The target is ABC-type transport auxiliary lipoprotein component domain-containing protein.

Target sequence: MFRMLPLVVLLVSACAGAEPRYLIDPPDVTGQTRLAVSTIEVRQVSLPTYAEGSDILLEDADGALMPVKSAAWADDPVRAVTLALADQMGRASNATVAAEPWPLEDSPDISVHVRVTAMVARADGTFDLTGQYAVSSFNKVVRERISRFDISTPMPETTPTGIARATSQSVTALSDQILTALRR

Starting minibinder sequence: DEDFQYFEFENPTAHMSDEDVKWIANVMIDKAFHKYGNDAEKIRKYFELELEHMFREFEEMGVIKDEEDREHVLRSMAKMREMMEKALRAAQ

Modelled complex:
Amino acid sequence: MFRMLPLVVLLVSACAGAEPRYLIDPPDVTGQTRLAVSTIEVRQVSLPTYAEGSDILLEDADGALMPVKSAAWADDPVRAVTLALADQMGRASNATVAAEPWPLEDSPDISVHVRVTAMVARADGTFDLTGQYAVSSFNKVVRERISRFDISTPMPETTPTGIARATSQSVTALSDQILTALRR
Amino acid sequence: DEDFQYFEFENPTAHMSDEDVKWIANVMIDKAFHKYGNDAEKIRKYFELELEHMFREFEEMGVIKDEEDREHVLRSMAKMREMMEKALRAAQ
Repeated sequence: MFRMLPLVVLLVSACAGAEPRYLIDPPDVTGQTRLAVSTIEVRQVSLPTYAEGSDILLEDADGALMPVKSAAWADDPVRAVTLALADQMGRASNATVAAEPWPLEDSPDISVHVRVTAMVARADGTFDLTGQYAVSSFNKVVRERISRFDISTPMPETTPTGIARATSQSVTALSDQILTALRR
Repeated sequence: DEDFQYFEFENPTAHMSDEDVKWIANVMIDKAFHKYGNDAEKIRKYFELELEHMFREFEEMGVIKDEEDREHVLRSMAKMREMMEKALRAAQ
């Protein structure tokens, strides 16, 4: 009897480690914004504490953020959002864009700082991404600014896949807003 | 002064949270060290000019509506100065 209990516990532990994992993976870009700058550093994005973990959260009818069962983010969300934003901006512009730490010897022309204050899959079927971004321009190439953003993206499916898509689309929308602010 | 570029604030609020204040200060500190290295005199001068510009911009935009708003912004600026001085000490 007791010898079978340890084996059952081990089997349960092994199964618990196999949950599906989801990417923040924005779609391919369809155009480019021409910028006056050649190089952009994206500083590590600041996320709210509830959005830093591996749980994929969905707001319930009472306004509580609940983990979606049997699902997790594939990567650290702070890292994933930072890299996705840098990748989108780079693909959607004529600039070389990299996340910190900056990989080249010469300083970037500008640095972009992002602080997300809300990152929420809403019960009403929208995904909200709100916060601020700042542009530091070390050589006065562009106007330095600190701007608020409030992005709401339709989320027709409240599944982990649907939340991941809406998150990814929200990162693309933020990229587009920042690039529009930097347009030549 | 004439070589000096200020941050333009878009949609600011007089009642910045502690987290907003810390984040904005860190953005300004990062720029200051990148531009001036560890030159404490130039960094202090830059920081005061940036804060003075922020205050004027908030006034011109109508963000500061009464004395409570004014006091909140001044307290936020004092916290930003404290953070800058702490960063200078850490770099020494």

All structures and binding effects here are predictions from computer-modelled interfaces, not measurements.

What does Ile24Tyr, in the binder's first helix, do to the starting design?

Prediction: Computed binding stays about the same. Ile24 rests against target Ile146; tyrosine keeps that contact and also packs against and hydrogen-bonds to target Gln132. Binder Asp20 loses its salt bridge to target Arg148, which may offset the gain. The starting design remains the parent, the best design so far, on which mutants are built and judged.

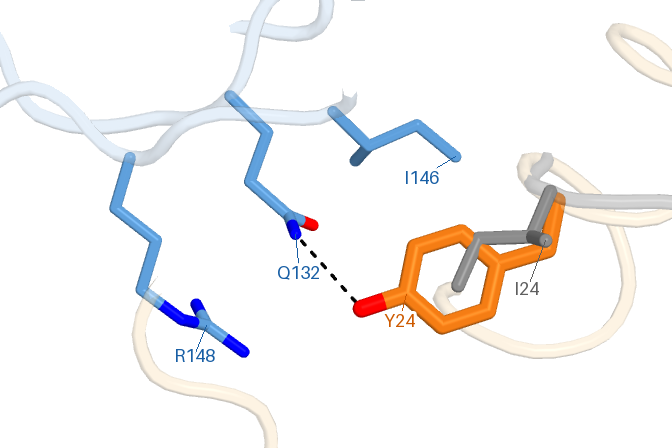
Ile24Tyr is shown with the old side chain in gray, the new one in orange, and target Gln132, Ile146 and Arg148 in blue. Each close-up shows one of several predicted models, with close polar atoms joined by dashes; only those that persist from model to model count as bonds in the text.

How does Glu8Asp, which shortens an acidic side chain in the binder's first strand, compare with the parent?

Prediction: The mutant is an equivalent predicted binder, so the parent stays. Aspartate preserves the packing and salt bridge with target Arg143, along with the backbone hydrogen bonds to target Glu144 and Ile146. The bridge from binder Asp20 to target Arg148 disappears without evident cost.

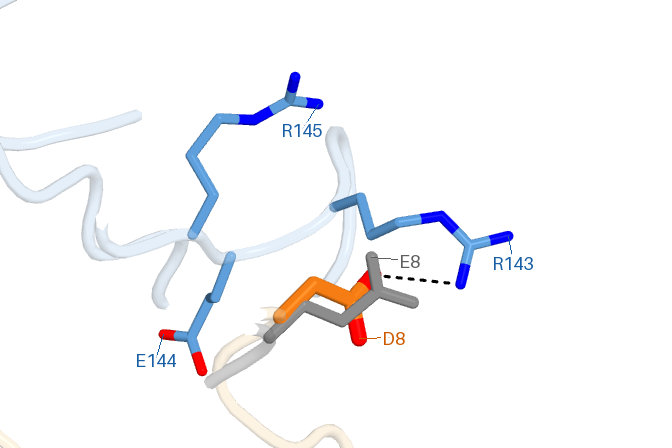
Glu8Asp appears beside target Arg143, Glu144 and Arg145.

What follows when Lys31Arg exchanges one positive residue for another in the binder's first helix?

Prediction: Computed binding goes down, and Lys31 is retained. Both residues pack against target Glu144 and form a salt bridge with it, so their own contacts do not explain the drop. Elsewhere, binder Asp20 loses its bridge to target Arg148, as in the earlier neutral mutants, and binder Asp30 loses contact with target His113. The larger arginine may disturb its neighbour's fit.

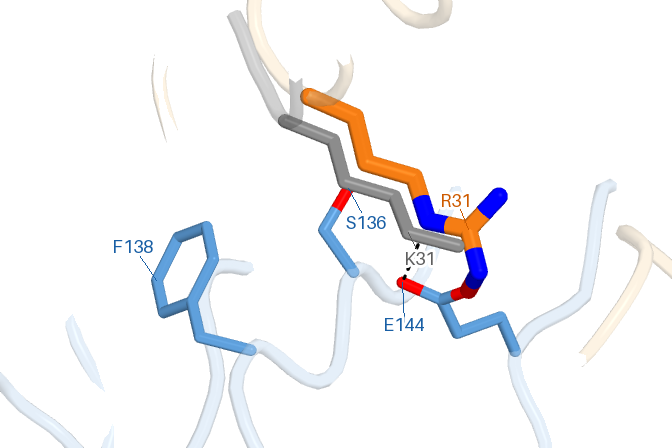
Lys31Arg is drawn with target Ser136, Phe138 and Glu144.

What is the effect of Phe7Tyr, in the loop before the binder's first strand?

Prediction: The modelled interface improves. Phenylalanine lies against target Ser136, Glu144, Arg145 and Ile146. Tyrosine still covers Glu144 through Ile146, but meets Ser136 with a hydrogen bond. Its hydroxyl probably suits this polar edge while the ring preserves the packing. This mutant becomes the parent.

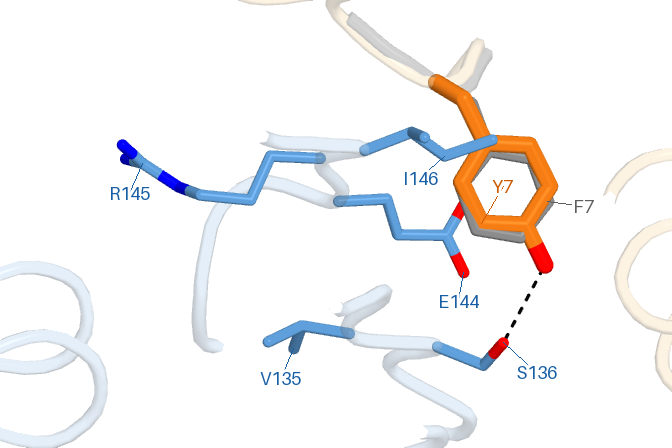
Phe7Tyr is shown among target Val135, Ser136, Glu144, Arg145 and Ile146.

How does Asn11Gln fare, lengthening an amide side chain just after that strand?

Prediction: Predicted binding is stronger, and the mutation is carried forward with Tyr7. Either residue hydrogen-bonds through its backbone to target Arg148, while neighbouring binder Glu10 loses its salt bridge to target Arg145 in the mutant. These contacts leave the improvement unexplained.

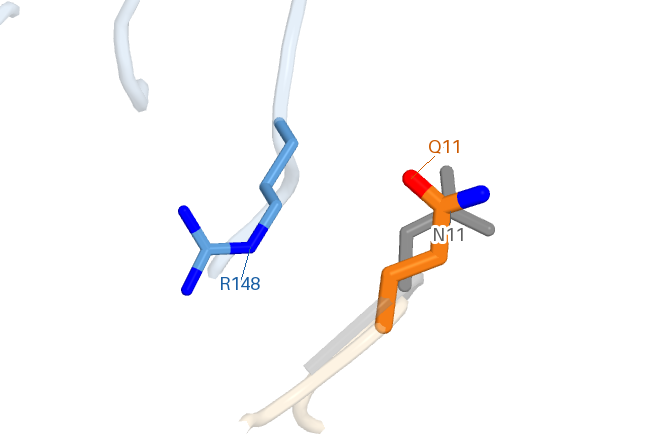
Asn11Gln appears next to target Arg148.

What happens with Asp20Glu, in the binder's first helix?

Prediction: Computed binding goes up. In the parent, Asp20 forms a salt bridge with target Arg115. Glutamate instead packs against Arg115, hydrogen-bonds to target Gln132 and bridges to target Arg148, suggesting that its extra reach suits this polar, positive patch.

Farther away, hydrogen bonds seen in the starting design return, from binder Asp3's backbone to target Lys140 and from binder Gln5 to target Glu144's backbone. Binder Tyr7 also settles against target Ser136. The new parent carries Tyr7, Gln11 and Glu20.

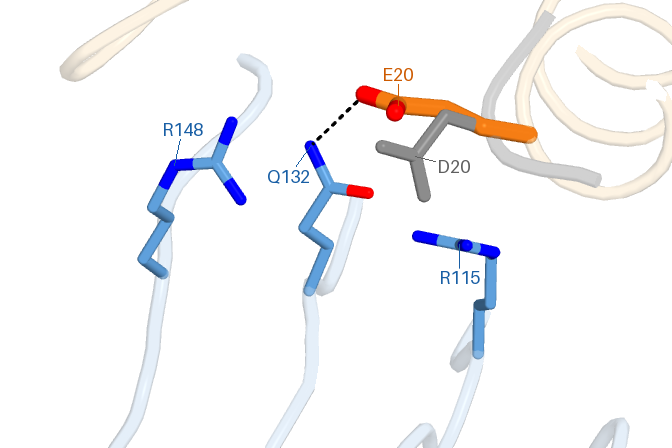
Asp20Glu is drawn with target Arg115, Gln132 and Arg148.

How does the design respond to Glu8His, which removes a negative charge from the binder's first strand?

Prediction: Predicted binding is essentially unchanged, and Glu8 stays. Histidine trades the salt bridge with target Arg143 for packing against it, keeping the backbone bonds to target Glu144 and Ile146. Binder Glu10 regains its bridge to target Arg145 but loses a hydrogen bond to target Arg148's backbone, and binder Glu20 adds packing with target Gln132. Since aspartate is also tolerated, backbone pairing probably matters more here than charge.

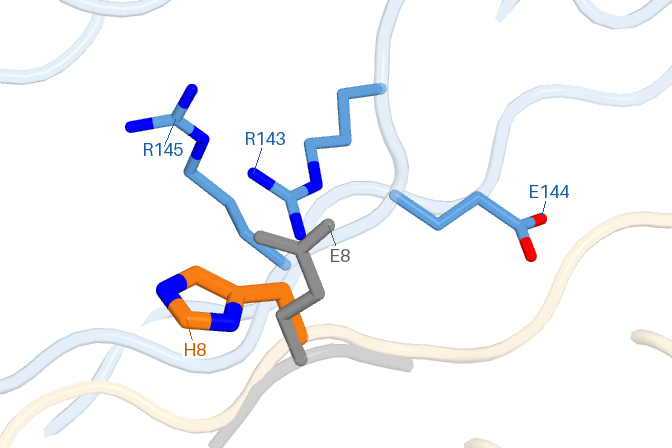
Glu8His is shown with target Arg143, Glu144 and Arg145.

What does Thr13Tyr do in the loop between the binder's first strand and first helix?

Prediction: Computed binding holds level. Threonine only grazes target Arg148, whereas the larger tyrosine lies against it. Aromatic rings often pair well with arginine, but this contact apparently adds little, and the mutation is not kept.

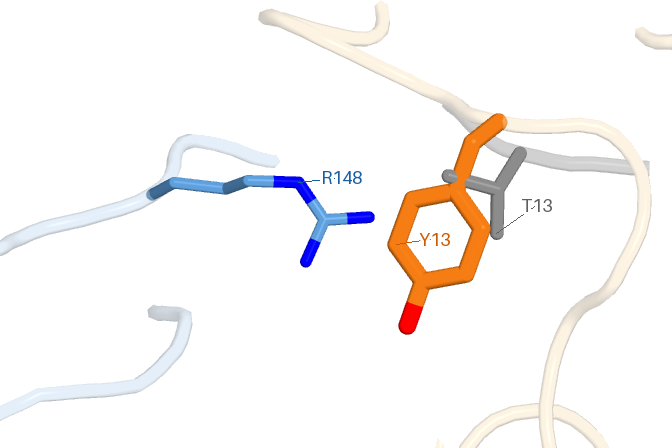
Thr13Tyr appears alongside target Arg148.

What comes of Ile24Pro, within the binder's first helix?

Prediction: The modelled interface deteriorates sharply, so Ile24 remains. Proline scarcely reaches target Ile146, which both isoleucine and tyrosine pack against. Binder Glu20 loses its packing with target Arg115 and hydrogen bond to target Gln132, and binder Gln5 loses its bond to target Glu144's backbone. Proline lacks the backbone hydrogen used in helical bonding, so helix distortion may compound the lost packing.

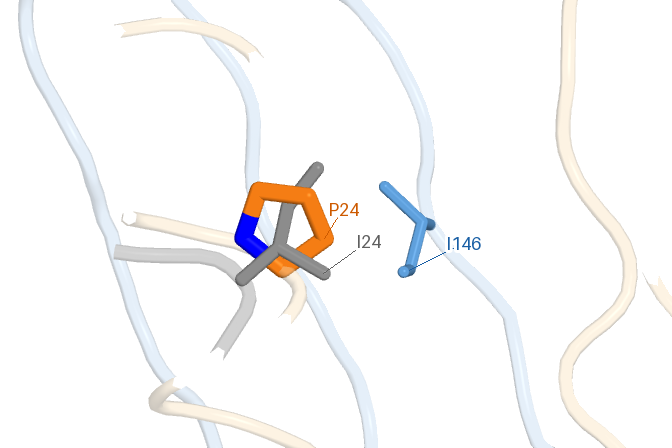
Ile24Pro is drawn beside target Ile146.

How does Asp3Leu, in the binder's N-terminal loop, compare with the parent?

Prediction: The two are comparable predicted binders, and the parent stands. Asp3 hydrogen-bonds through its backbone to target Lys140, while leucine makes no lasting contact with the target. That bond seems dispensable, perhaps because the chain end is mobile.

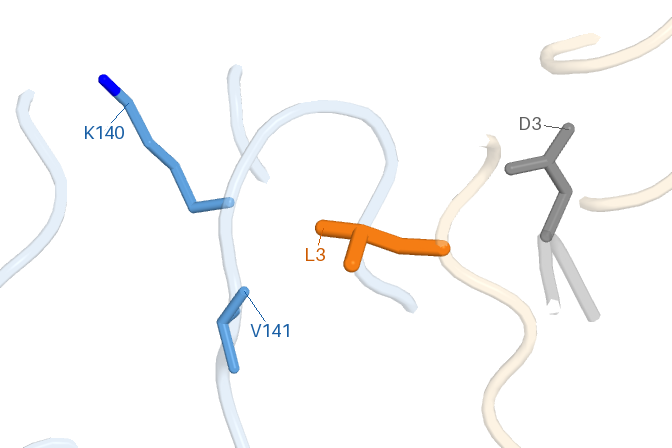
Asp3Leu is shown with target Lys140 and Val141.

What happens when Glu10Gln turns an acid into an amide in the binder's first strand?

Prediction: The mutation is predicted to leave binding much as it is, and is not adopted. Glutamine keeps the backbone pairing with target Ile146 and the packing against target Ser147. It gives up hydrogen bonding with target Arg148 but gains it with Ser147, plausibly an even exchange.

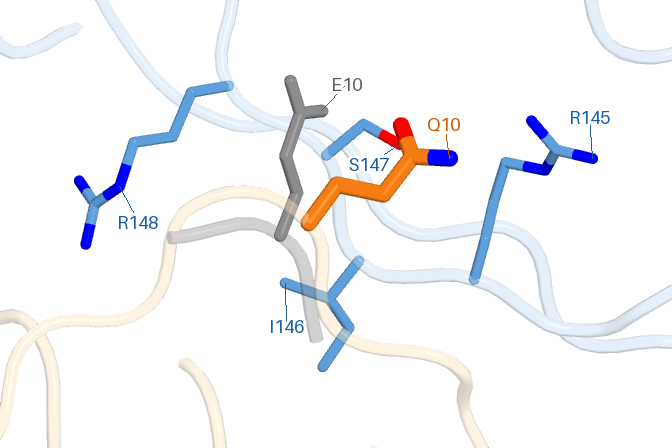
Glu10Gln appears with target Arg145, Ile146, Ser147 and Arg148.

What is the effect of Asp3Asn, near the binder's N-terminus?

Prediction: There is no appreciable shift in computed binding, so Asp3 stays. Asparagine retains the backbone hydrogen bond to target Lys140. Together with the leucine mutant, this suggests that the position needs no negative charge, despite the lysine nearby.

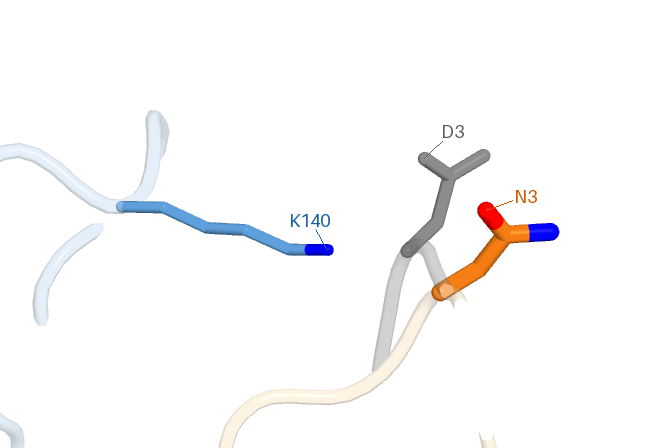
Asp3Asn is drawn next to target Lys140.

How does Gln5Lys fare, placing a positive charge in the same binder loop?

Prediction: The mutant matches the parent in predicted binding and is not carried forward. Glutamine packs against target Glu144 and hydrogen-bonds to its backbone; lysine merely brushes target Lys140 and Glu144. Binder Lys35 also comes near the similarly charged target Lys140. These changes look unfavorable, so the result suggests that this edge of the interface contributes little.

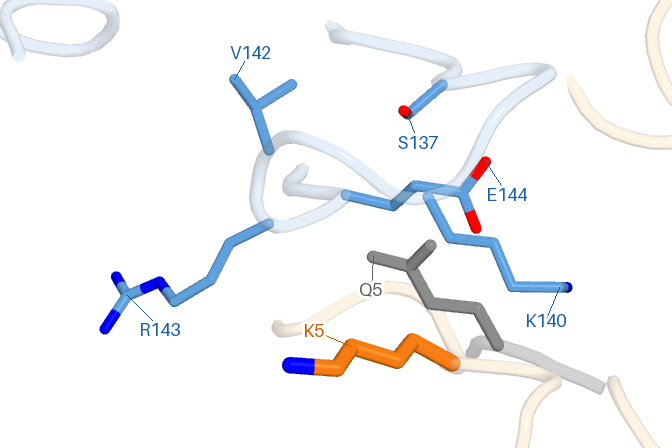
Gln5Lys is shown near target Ser137, Lys140, Val142, Arg143 and Glu144.

What does Lys31His do in the binder's first helix?

Prediction: The modelled interface neither improves nor deteriorates, and the parent keeps Lys31. Lysine lies against target Phe138 and Glu144, forming a salt bridge with the latter. Histidine maintains the Phe138 contact and hydrogen-bonds to Glu144, which appears to be an adequate substitute.

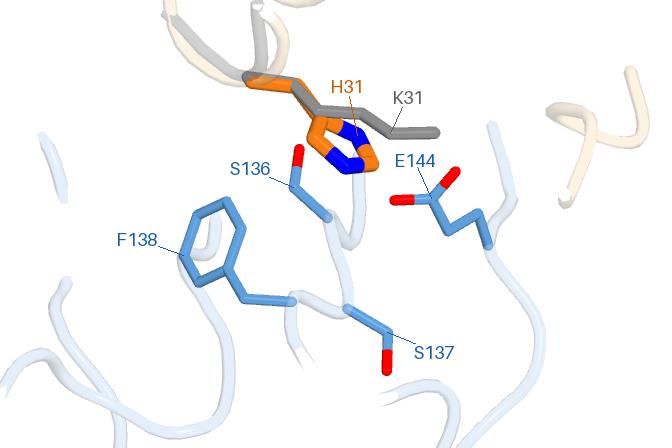
Lys31His appears with target Ser136, Ser137, Phe138 and Glu144.

How does the design respond to Trp23Lys, in the same helix?

Prediction: The mutant is a far poorer predicted binder, and Trp23 is retained. Tryptophan spreads across the target's strands, touching His113, Val114, Arg115, Gln132, Tyr133, Ala134 and Ile146. The mutant cannot be placed reliably on the target, so its contacts are unknown. A slender lysine probably cannot replace the broad ring, and its charge may be unwelcome near target Arg115.

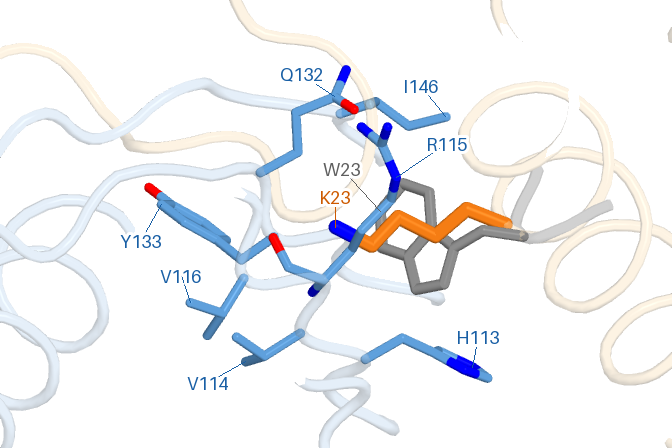
Trp23Lys is overlaid on the parent's pose, with target residues including His113, Arg115, Gln132, Tyr133 and Ile146.

The best design overall combines Phe7Tyr, Asn11Gln and Asp20Glu. Its predicted binding is far stronger than the starting design's, and its interface is modelled with confidence.

Final sequence: DEDFQYYEFEQPTAHMSDEEVKWIANVMIDKAFHKYGNDAEKIRKYFELELEHMFREFEEMGVIKDEEDREHVLRSMAKMREMMEKALRAAQ

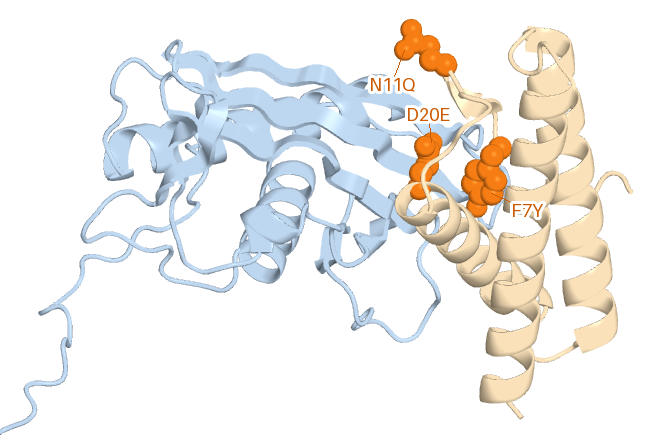
The final complex shows the target in pale blue and the binder in pale orange, with the mutated side chains Tyr7, Gln11 and Glu20 as orange spheres.

For this target, the predictions favor a binder that lays a helix across the target's strands and pairs its own strand, through the backbone of positions 8 and 10, with target Glu144 and Ile146. On the helix, they favor a broad aromatic ring at Trp23 and a residue at 24, such as isoleucine or tyrosine, that packs against target Ile146. Glutamate is preferred to aspartate at 20, where it reaches target Gln132 and Arg148. Flanking the strand, tyrosine at 7 supplies both packing and a hydrogen bond to target Ser136, while glutamine at 11 is preferred for unclear reasons. Binder Phe9, Glu19, Val27, Asp30 and His34 also touch the target, but their preferences are untested.

Binder positions 3, 5, 8, 10 and 13 tolerate the mutations tried without predicted gain, and position 31 accepts lysine or histidine opposite target Glu144. The predictions argue against arginine at 31 and, most strongly, against proline at 24 and lysine in place of Trp23.